# Redesigning an antibody against a DUF3368 protein

The target is a DUF3368 domain-containing protein from a Chloroflexota bacterium: MTVVISNTTPFVGLSITGNFESLKTLFGEIKIPEAVYQEMIVAGATRPGAAEMLHGITNGWIRVEAVHPSNTLITLKVDLDDGEAEAIALALQTKADLVLLDERKARAKAKALGLDITGTVGIILLAHRKGLDVDVASALARLKEQGFRISDQLYQRVLRDANTDQADE

The starting antibody Fv (heavy chain H: and light chain L:, each numbered sequentially; target residues take no prefix): VH: EVKLDETGGGLVQPGRPMKLSCVASGFFPTSNAKNWVRQSPEKGLEWVAQIELDYGVVETYYSDSVKGRFTISRDDSKSSVYLQMNNLRVEDMGIYYCTGTTQQIMYWGQGTSVTVSS VL: DVVMTQTPLSLPVSLGDQASISCRSSQSLDPLITKQLFRWYLQKPGQSPKVLIYKVSDRASGVPDRFSGSGSGTDFTLKISRVEAEDLGVYFCSQSFQNSITFGGGTKLEIK

Predicted structure:
């Protein structure tokens, strides 16, 4: 069984682009640490993605998992917020196959620890390549409007990859 | 099941090129790093190159001994990683392994032999 | 760059003996990275290396409990409590870092 762990931001990003259900389709079950649950459901119930996440939790495809106290977690929290630190700690604890992260420092730390990662943009591209009904250009534009930081190089690279796949058909 | 199968080795004259292939299955495709590692009696195990996919962008890294001569690449539609070796030298001779990590276990292929005759 | 030094280079033993192999890194790395990415391998004749121990001390699937790994900082040890014929071969340590891997020079475990 594939173990996928997620931070908050990918849920928000997939919600504001109208692609939240792609998370279930692509990954089946996703685990979240308690800090992500607290941030989205308890503290942020009106945020984009909160209602969809609660529905996923209720239906059992999003699971809240405890993160064991450890020196690892304490060390991660020096540089990372609670959701990011707990997502990485949970990924190490569960030997995760994939961690969903968007923030630069969190992504760099996860990679340095040997974890496989992707983020909101990578999920959108994967959904498109798997044949899901995703307009990559529209989704990226919406993310930028909502304050997601997407470098121009990454933006153009992702658009080129999506167009190349279309051209091969 | 995770599998790595290398091909493309053989005999080559110094200064000539050779291309190695690795079919990698059972790895999650979006952020996996893959490596080439070579083994010789003189130098033992020596990391050669890494390729990773990060956020739709391919990143590559090389040891100093091969930088400028070798190119690592990937074709995800074929689940394949390649090593283009140009201007081969006698010191490049050895068994070349494709490697990747999942669930913190490093997997190795069976290796492909590269002989550079002077 | 980091250099991994294994000792001894050759370790002759009698079957049933204890064996101990040392691996030392040239510099101390972040303890979390070291814990996650330090490995021991066994390469039997004619085969590719296979992981034996990962995360410094965790045995890979199918590895008997006579194998144990320990260490921290720059000093790491692999121990075999009672050597069997199937344990003979070359042992390597490795430390992975973000974009590269460094291997030890190997220790040949062989019969006296």
């Amino acid at each position: 069984m594939t173990v996928v762990i997620s931070n908050t931001t990918p849920f928000v990003g997939l919600s504001i682009t109208g692609n939240f259900e792609s998370l279930k389709t692509l990954f089946g079950e996703i685990k979240i640490p308690e800090a992500v649950y607290q941030e989205m459901i308890v503290a942020g119930a009106t945020r984009p993605g909160a209602a969809e996440m609660l529905h996923g939790i209720t239906n059992g495809w999003i699971r809240v998992e405890a993160v064991h106290p450890s020196n690892t977690l304490i060390t991660l929290k020096v540089d990372l917020d609670d959701g990011e630190a707990e997502a990485i700690a949970l990924a190490l604890q569960t030997k995760a196959d994939l961690v969903l992260l968007d923030e630069r420092k969190a992504r760099a730390k996860a990679k340095a620890l040997g974890l496989d990662i992707t983020g909101t943009v990578g999920i959108i591209l994967l959904a498109h390549r798997k044949g899901l009904d995703v307009d990559v250009a529209s989704a990226l534009a919406r993310l930028k409007e909502q304050g997601f930081r997407i470098s121009d190089q990454l933006y153009q690279r992702v658009l080129r990859d999506a167009n190349t796949d279309q051209a091969d058909e | 099941e995770v599998k790595l199968d290398e091909t493309g080795g053989g005999l080559v004259q110094p200064g000539r090129p050779m291309k190695l292939s690795c079919v990698a299955s059972g790895f999650f495709p979006t952020s996996n790093a893959k490596n080439w590692v070579r083994q010789s009696p003189e130098k033992g195990l020596e990391w050669v190159a890494q390729i990773e996919l990060d956020y739709g962008v391919v990143e590559t890294y090389y040891s100093d001994s091969v930088k400028g001569r070798f190119t690592i690449s990937r074709d995800d539609s074929k689940s394949s990683v390649y090593l283009q070796m140009n201007n081969l030298r006698v010191e490049d001779m050895g068994i070349y392994y494709c490697t990747g990590t999942t669930q913190q276990i490093m997997y190795w292929g069976q290796g492909t032999s590269v002989t550079v005759s002077s | 760059d980091v250099v991994m030094t294994q000792t001894p280079l050759s370790l002759p033993v009698s079957l049933g003996d204890q064996a101990s192999i040392s691996c030392r890194s040239s510099q101390s790395l972040d303890p979390l990275i070291t814990k996650q990415l330090f490995r021991w391998y066994l390469q039997k004749p004619g085969q590719s290396p296979k992981v034996l121990i990962y995360k410094v001390s965790d045995r890979a699937s199918g590895v008997p409990d006579r194998f144990s790994g320990s260490g921290s900082g720059t000093d790491f040890t692999l121990k075999i409590s009672r050597v069997e014929a199937e344990d003979l071969g070359v042992y390597f340590c490795s430390q992975s870092f973000q974009n590269s891997i460094t291997f030890g020079g190997g220790t040949k475990l062989e019969i006296k």

All structures and binding effects here come from computational prediction, not laboratory measurement.

## Step 1: H:S31W, H:Y55K, L:I33H, L:Q36I

Problem: H:S31 hydrogen-bonds to I117's backbone, while H:Y55 bonds to D102 and lies against R107, G119, V121 and L154. L:I33 touches A112, and L:Q36 touches L92. Any binding penalty from these replacements?

Solution: Yes, a large predicted one, with no reliable pose. Placing lysine near positive R107 may contribute.

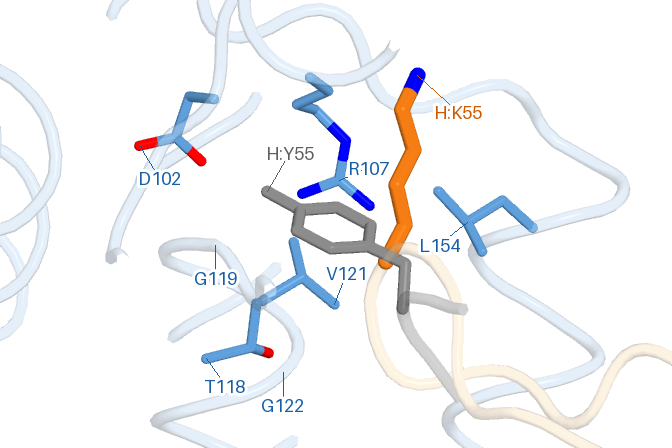
H:Y55K near D102, R107 and V121, with the old side chain gray, the new one orange and target residues blue. Each close-up shows one of several predicted models, with close polar atoms joined by dashes; only those that persist from model to model count as bonds in the text.

## Step 2: H:G56V, L:L32R

Problem: H:G56 grazes L125, R157 and D161, while L:L32 rests against T72, L76 and L113. Is this variant predicted to bind better?

Solution: No, it is predicted to be far worse, and its placement is uncertain. Arginine may suit the largely nonpolar patch poorly, or valine may strain the loop.

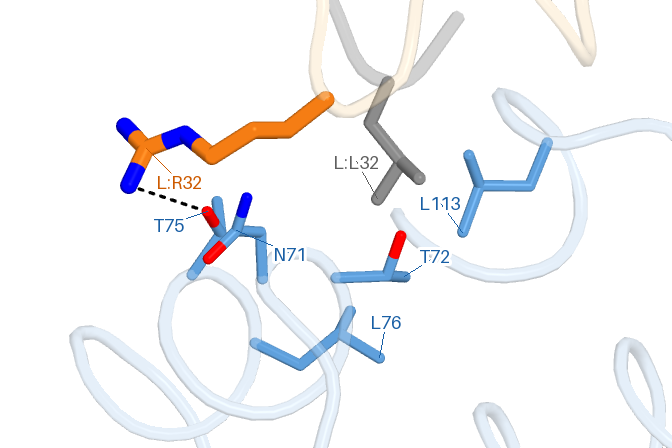
L:L32R beside T72, L76 and L113.

## Step 3: H:G56K, H:V58E, H:T102I, L:I33R

Problem: H:G56 and H:V58 brush R157, H:T102 brushes D97, and L:I33 contacts A112. Do these replacements reduce binding?

Solution: Yes, predicted binding falls sharply. Three new charges arrive together, and without a dependable pose the cause stays unclear.

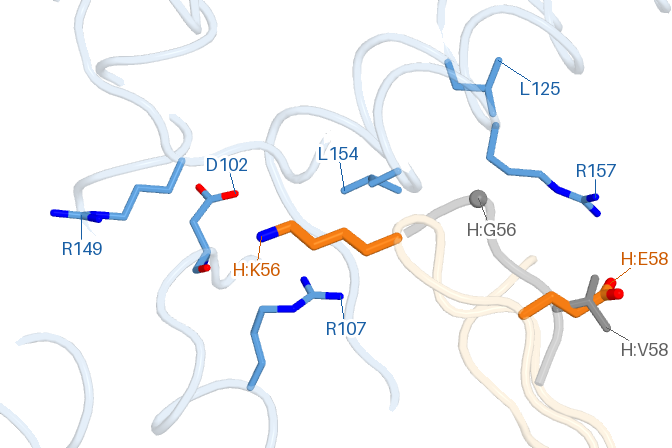
H:G56K and H:V58E near L125, L154 and R157, overlaid on the earlier pose.

## Step 4: H:V57A, L:L37F

Problem: H:V57 leans on R157, and L:L37 on L113. Any penalty from shrinking the first and enlarging the second?

Solution: Yes, a steep predicted penalty, with no settled arrangement. Alanine may lose contact, or phenylalanine may fit awkwardly.

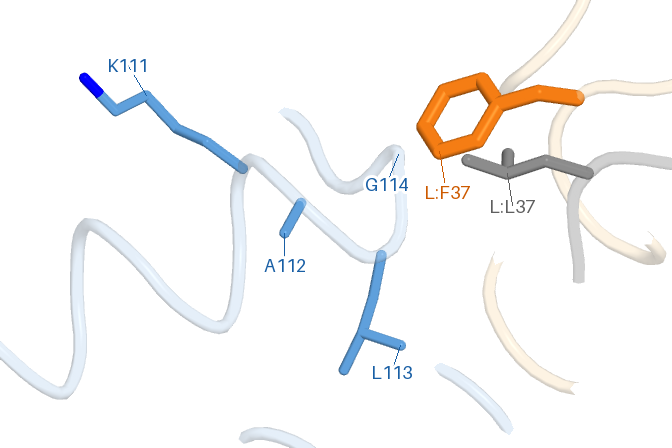
L:L37F beside A112, L113 and G114.

## Step 5: H:T30I, H:T101D

Problem: H:T30 sits against L126, and H:T101 just reaches D116. Is this variant the better predicted binder?

Solution: No, it is predicted to be much worse and cannot be placed reliably. Repulsion between the new aspartate and D116 is one possibility.

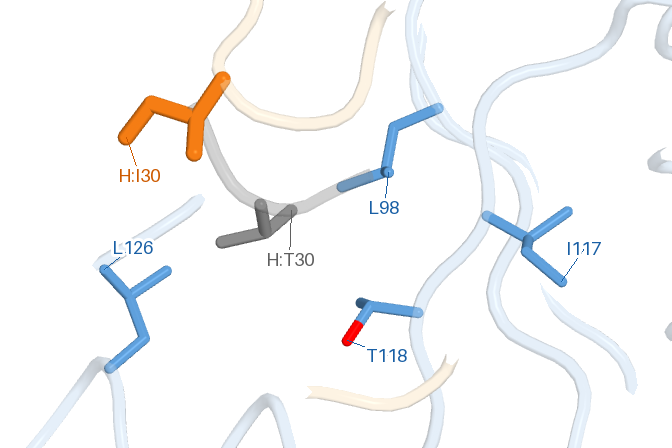
H:T30I near L98, I117 and L126, overlaid on the earlier pose.

## Step 6: H:E52D, L:D30S

Problem: H:E52 forms a salt bridge with K111, and L:D30 with K109. Does shortening one acid and removing the other reduce binding?

Solution: Yes, predicted binding drops greatly. No trustworthy pose emerges, but both bridges may suffer. The starting antibody remains the best design so far.

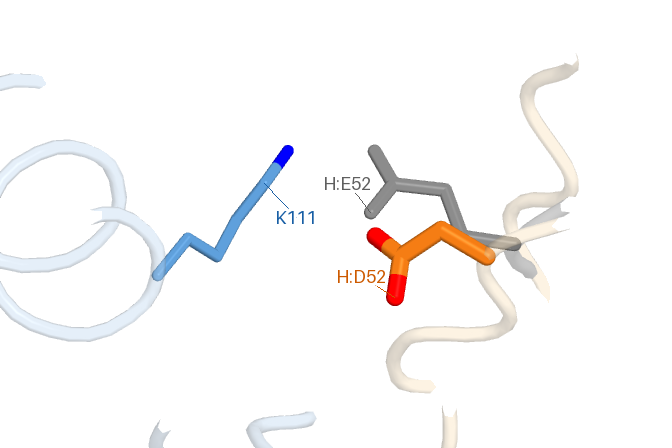
H:E52D beside K111, overlaid on the earlier pose.

## Step 7: H:V57Y

Problem: H:V57, in the second heavy-chain binding loop, contacts only R157. Any penalty from a tyrosine here?

Solution: None; it's a large predicted bonus, and the replacement is kept. Tyrosine spans L125, L154, R157, V158 and D161, hydrogen-bonding to D161 and R157's backbone. Its broad ring and polar tip probably suit this mixed surface. Nearby, H:Y55 switches its bond from D102 to R107 and H:G56's backbone bonds to R129, while L:Y54 loses its K95 bond.

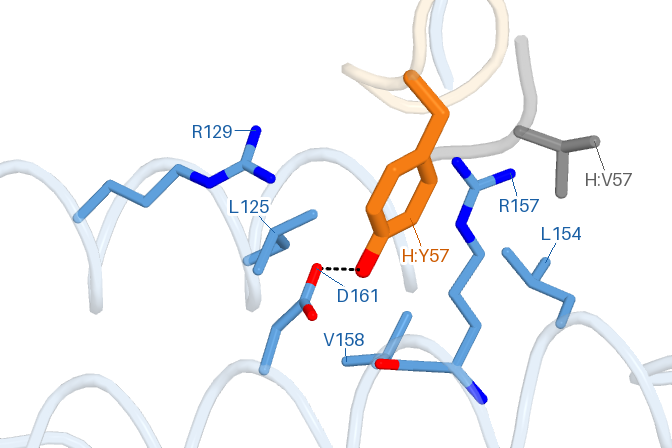
H:V57Y among L125, L154, R157, V158 and D161.

## Step 8: H:Y55Q, H:Y57I, H:T102K, L:I33V

Problem: H:Y55 bonds to R107 and covers G119, V121, G122 and L154, next to H:Y57's patch. H:T102 skims D97, and L:I33 touches A112. Is this variant predicted to bind better?

Solution: Yes, it is predicted better and becomes the best design so far. H:Q55 hydrogen-bonds to the backbone of G119, V121 and G122. H:I57 keeps only L154, while H:K102 and L:V33 make marginal contact. Glutamine's amide may suit the exposed backbone where a helix begins, offsetting the lost tyrosine contacts, though no replacement is tested alone.

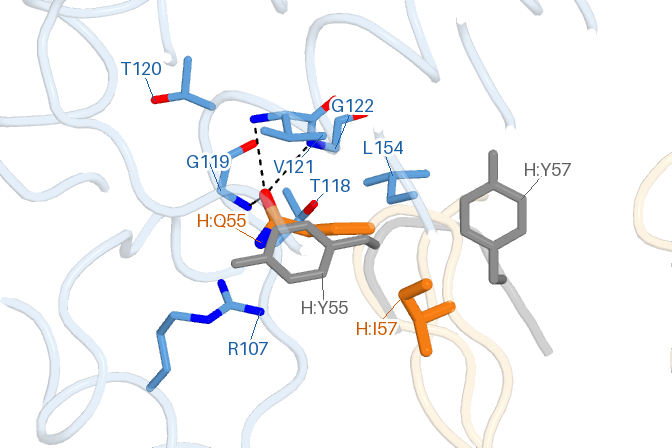
H:Y55Q and H:Y57I near G119, V121, G122 and L154.

## Step 9: H:Q103R

Problem: H:Q103, in the third heavy-chain loop, lies against K95 and D97 and hydrogen-bonds to D97. Does arginine reduce binding?

Solution: No, predicted binding holds, but the replacement is not kept. Arginine forms a salt bridge with D97 and bonds to M1's backbone. The cost of pulling charges from water may cancel the gain.

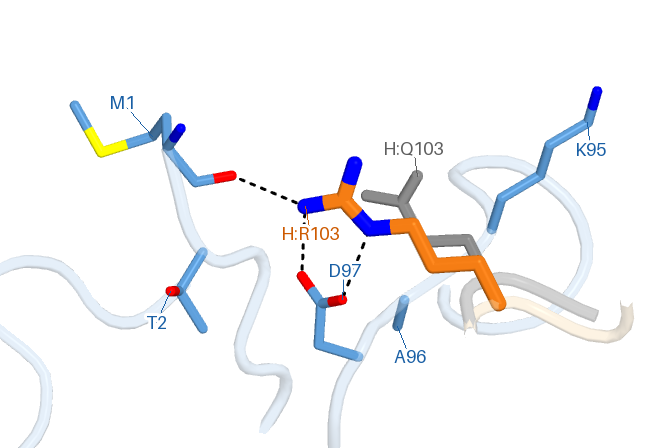
H:Q103R beside M1, K95 and D97.

## Step 10: H:S31V, H:D54N, H:Q55V, H:G56R

Problem: H:D54 forms salt bridges with R107 and K111, and H:Q55 bonds to backbone around V121. H:S31 grazes D116, and H:G56 grazes L125 and L154. Any penalty from replacing all four?

Solution: Yes, a heavy predicted penalty. H:V31 reaches L98 and H:R56 meets L154, but H:N54 loses both bridges, and H:V55 bonds only through its backbone, to G122. Those polar losses probably matter, and H:E52 also ends up near like-charged D116.

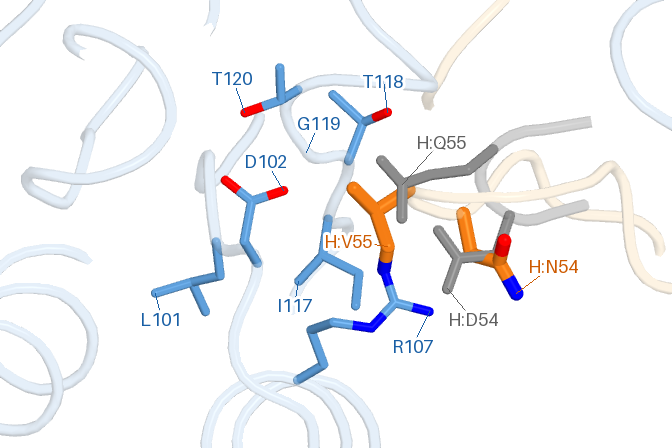
H:Q55V and H:D54N near R107, T118 and G119.

## Step 11: H:F28L, H:D54T, H:Q103K, L:V33Y

Problem: H:F28 nestles against T2, F27 and L98, and H:D54 pairs with R107 and K111. H:Q103 bonds to D97, while L:V33 skims A112 and L113. Is this variant the better predicted binder?

Solution: No, it is predicted far worse. H:K103 gains a D97 salt bridge and L:Y33 settles against A112 and L113, but H:L28 loses F27 and H:T54 loses both bridges. Suspicion again falls on removing H:D54, without proof.

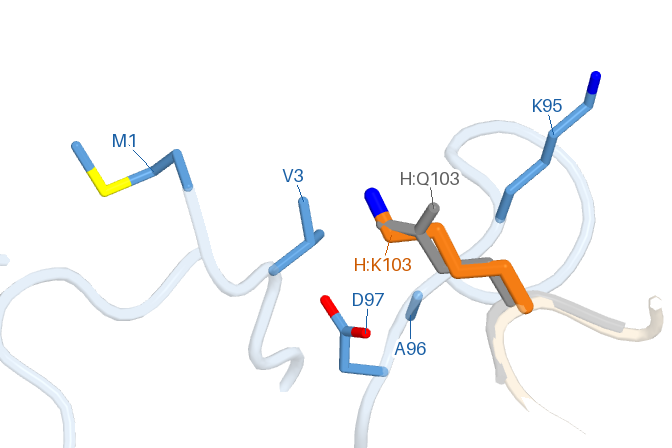
H:Q103K beside K95 and D97.

## Step 12: H:A33R, L:Y54V

Problem: H:A33, in the first heavy-chain loop, hardly reaches D116. Framework residue L:Y54 touches K95 and, in the current model, hydrogen-bonds to it. Do these replacements reduce binding?

Solution: No, they increase predicted binding, and both are kept. H:R33 lies against G114 and bonds to the backbone of K111 and L115, while L:V54 has no lasting target contact. Arginine plausibly satisfies carbonyls exposed at a helix end, although either replacement could be responsible.

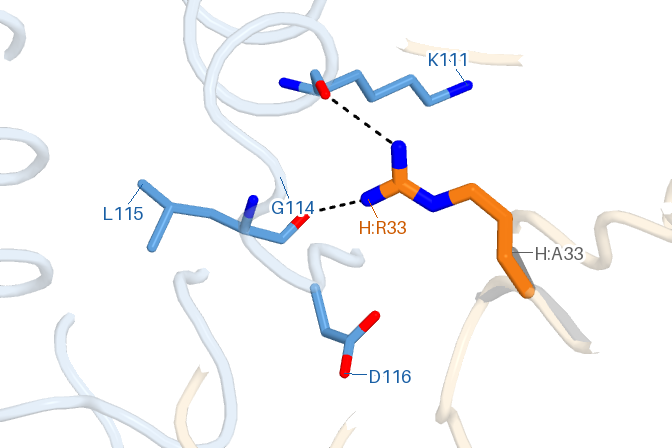
H:A33R beside K111, G114 and L115.

## Step 13: L:L37W

Problem: L:L37, in the first light-chain loop, rests on L113 and G114. Any penalty from tryptophan?

Solution: Yes, a predicted penalty, so leucine stays. Tryptophan touches the same residues, while H:I57 loses R157 and L:Q98 loses K111. The extra bulk may shift the antibody, which would also fit step 4.

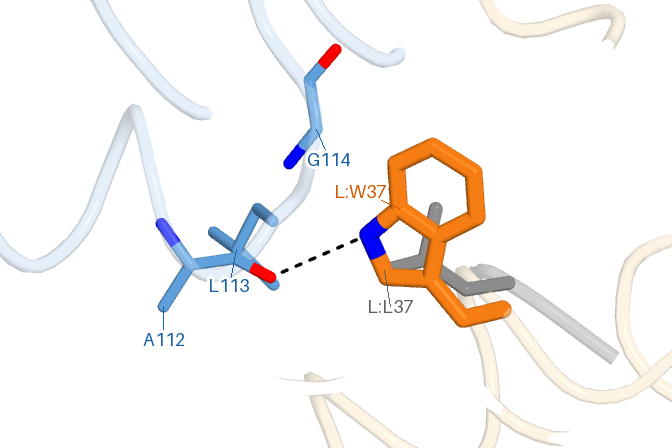
L:L37W beside L113 and G114.

## Step 14: H:I57N

Problem: H:I57 contacts L154 and R157. Is the asparagine variant predicted to bind better?

Solution: No, it is predicted comparable, so isoleucine stays. Asparagine keeps R157 but loses L154, suggesting that this nonpolar contact matters little by now.

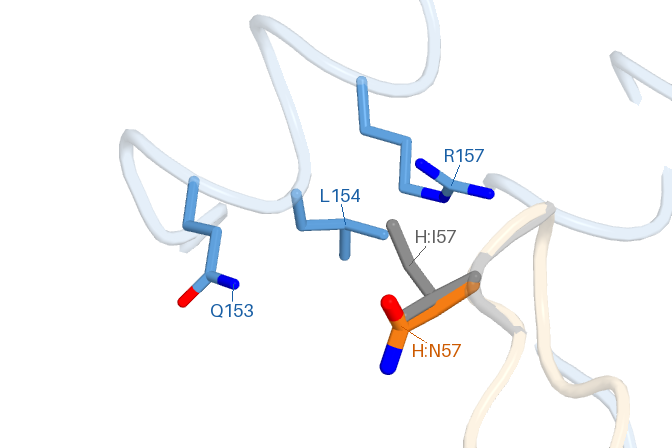
H:I57N near Q153, L154 and R157.

## The resulting design

The overall best comes from step 12 and carries H:A33R, H:Y55Q, H:V57I, H:T102K, L:I33V and L:Y54V. It is predicted to bind far better than the start, with a confidently modelled interface.

Its sequence: VH: EVKLDETGGGLVQPGRPMKLSCVASGFFPTSNRKNWVRQSPEKGLEWVAQIELDQGIVETYYSDSVKGRFTISRDDSKSSVYLQMNNLRVEDMGIYYCTGTKQQIMYWGQGTSVTVSS VL: DVVMTQTPLSLPVSLGDQASISCRSSQSLDPLVTKQLFRWYLQKPGQSPKVLIVKVSDRASGVPDRFSGSGSGTDFTLKISRVEAEDLGVYFCSQSFQNSITFGGGTKLEIK

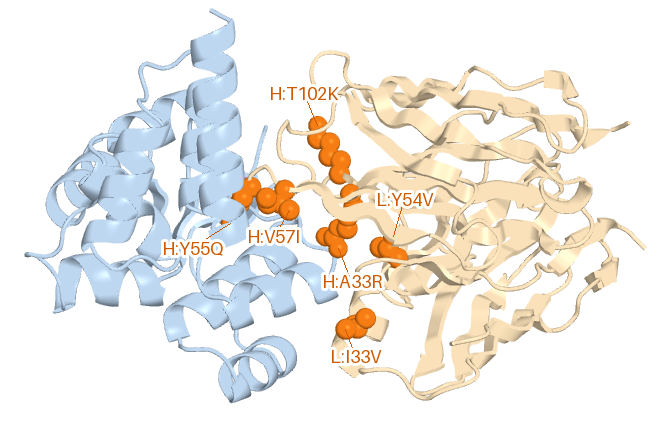
The final complex, with the target pale blue, the binder pale orange and changed side chains as orange spheres.

## What this target wants

The predictions favor side chains that hydrogen-bond to target backbone: H:Q55 at V121 and G122, and H:R33 at K111 and L115. They also favor keeping the acids H:E52, facing K111, and H:D54, facing R107 and K111. All four preferences are inferred from grouped replacements.

Nonpolar support comes from H:F28 on F27 and L98, and from L:L32 and L:L37 around L113. Tyrosine at H:57 gives the only isolated gain in predicted binding, yet later designs manage with isoleucine or asparagine. At H:103, glutamine and arginine serve about equally.

The predictions argue against tryptophan at L:37 and, less directly, against removing the acids or putting positive charge at L:32 or H:55. An added salt bridge alone does not guarantee better predicted binding.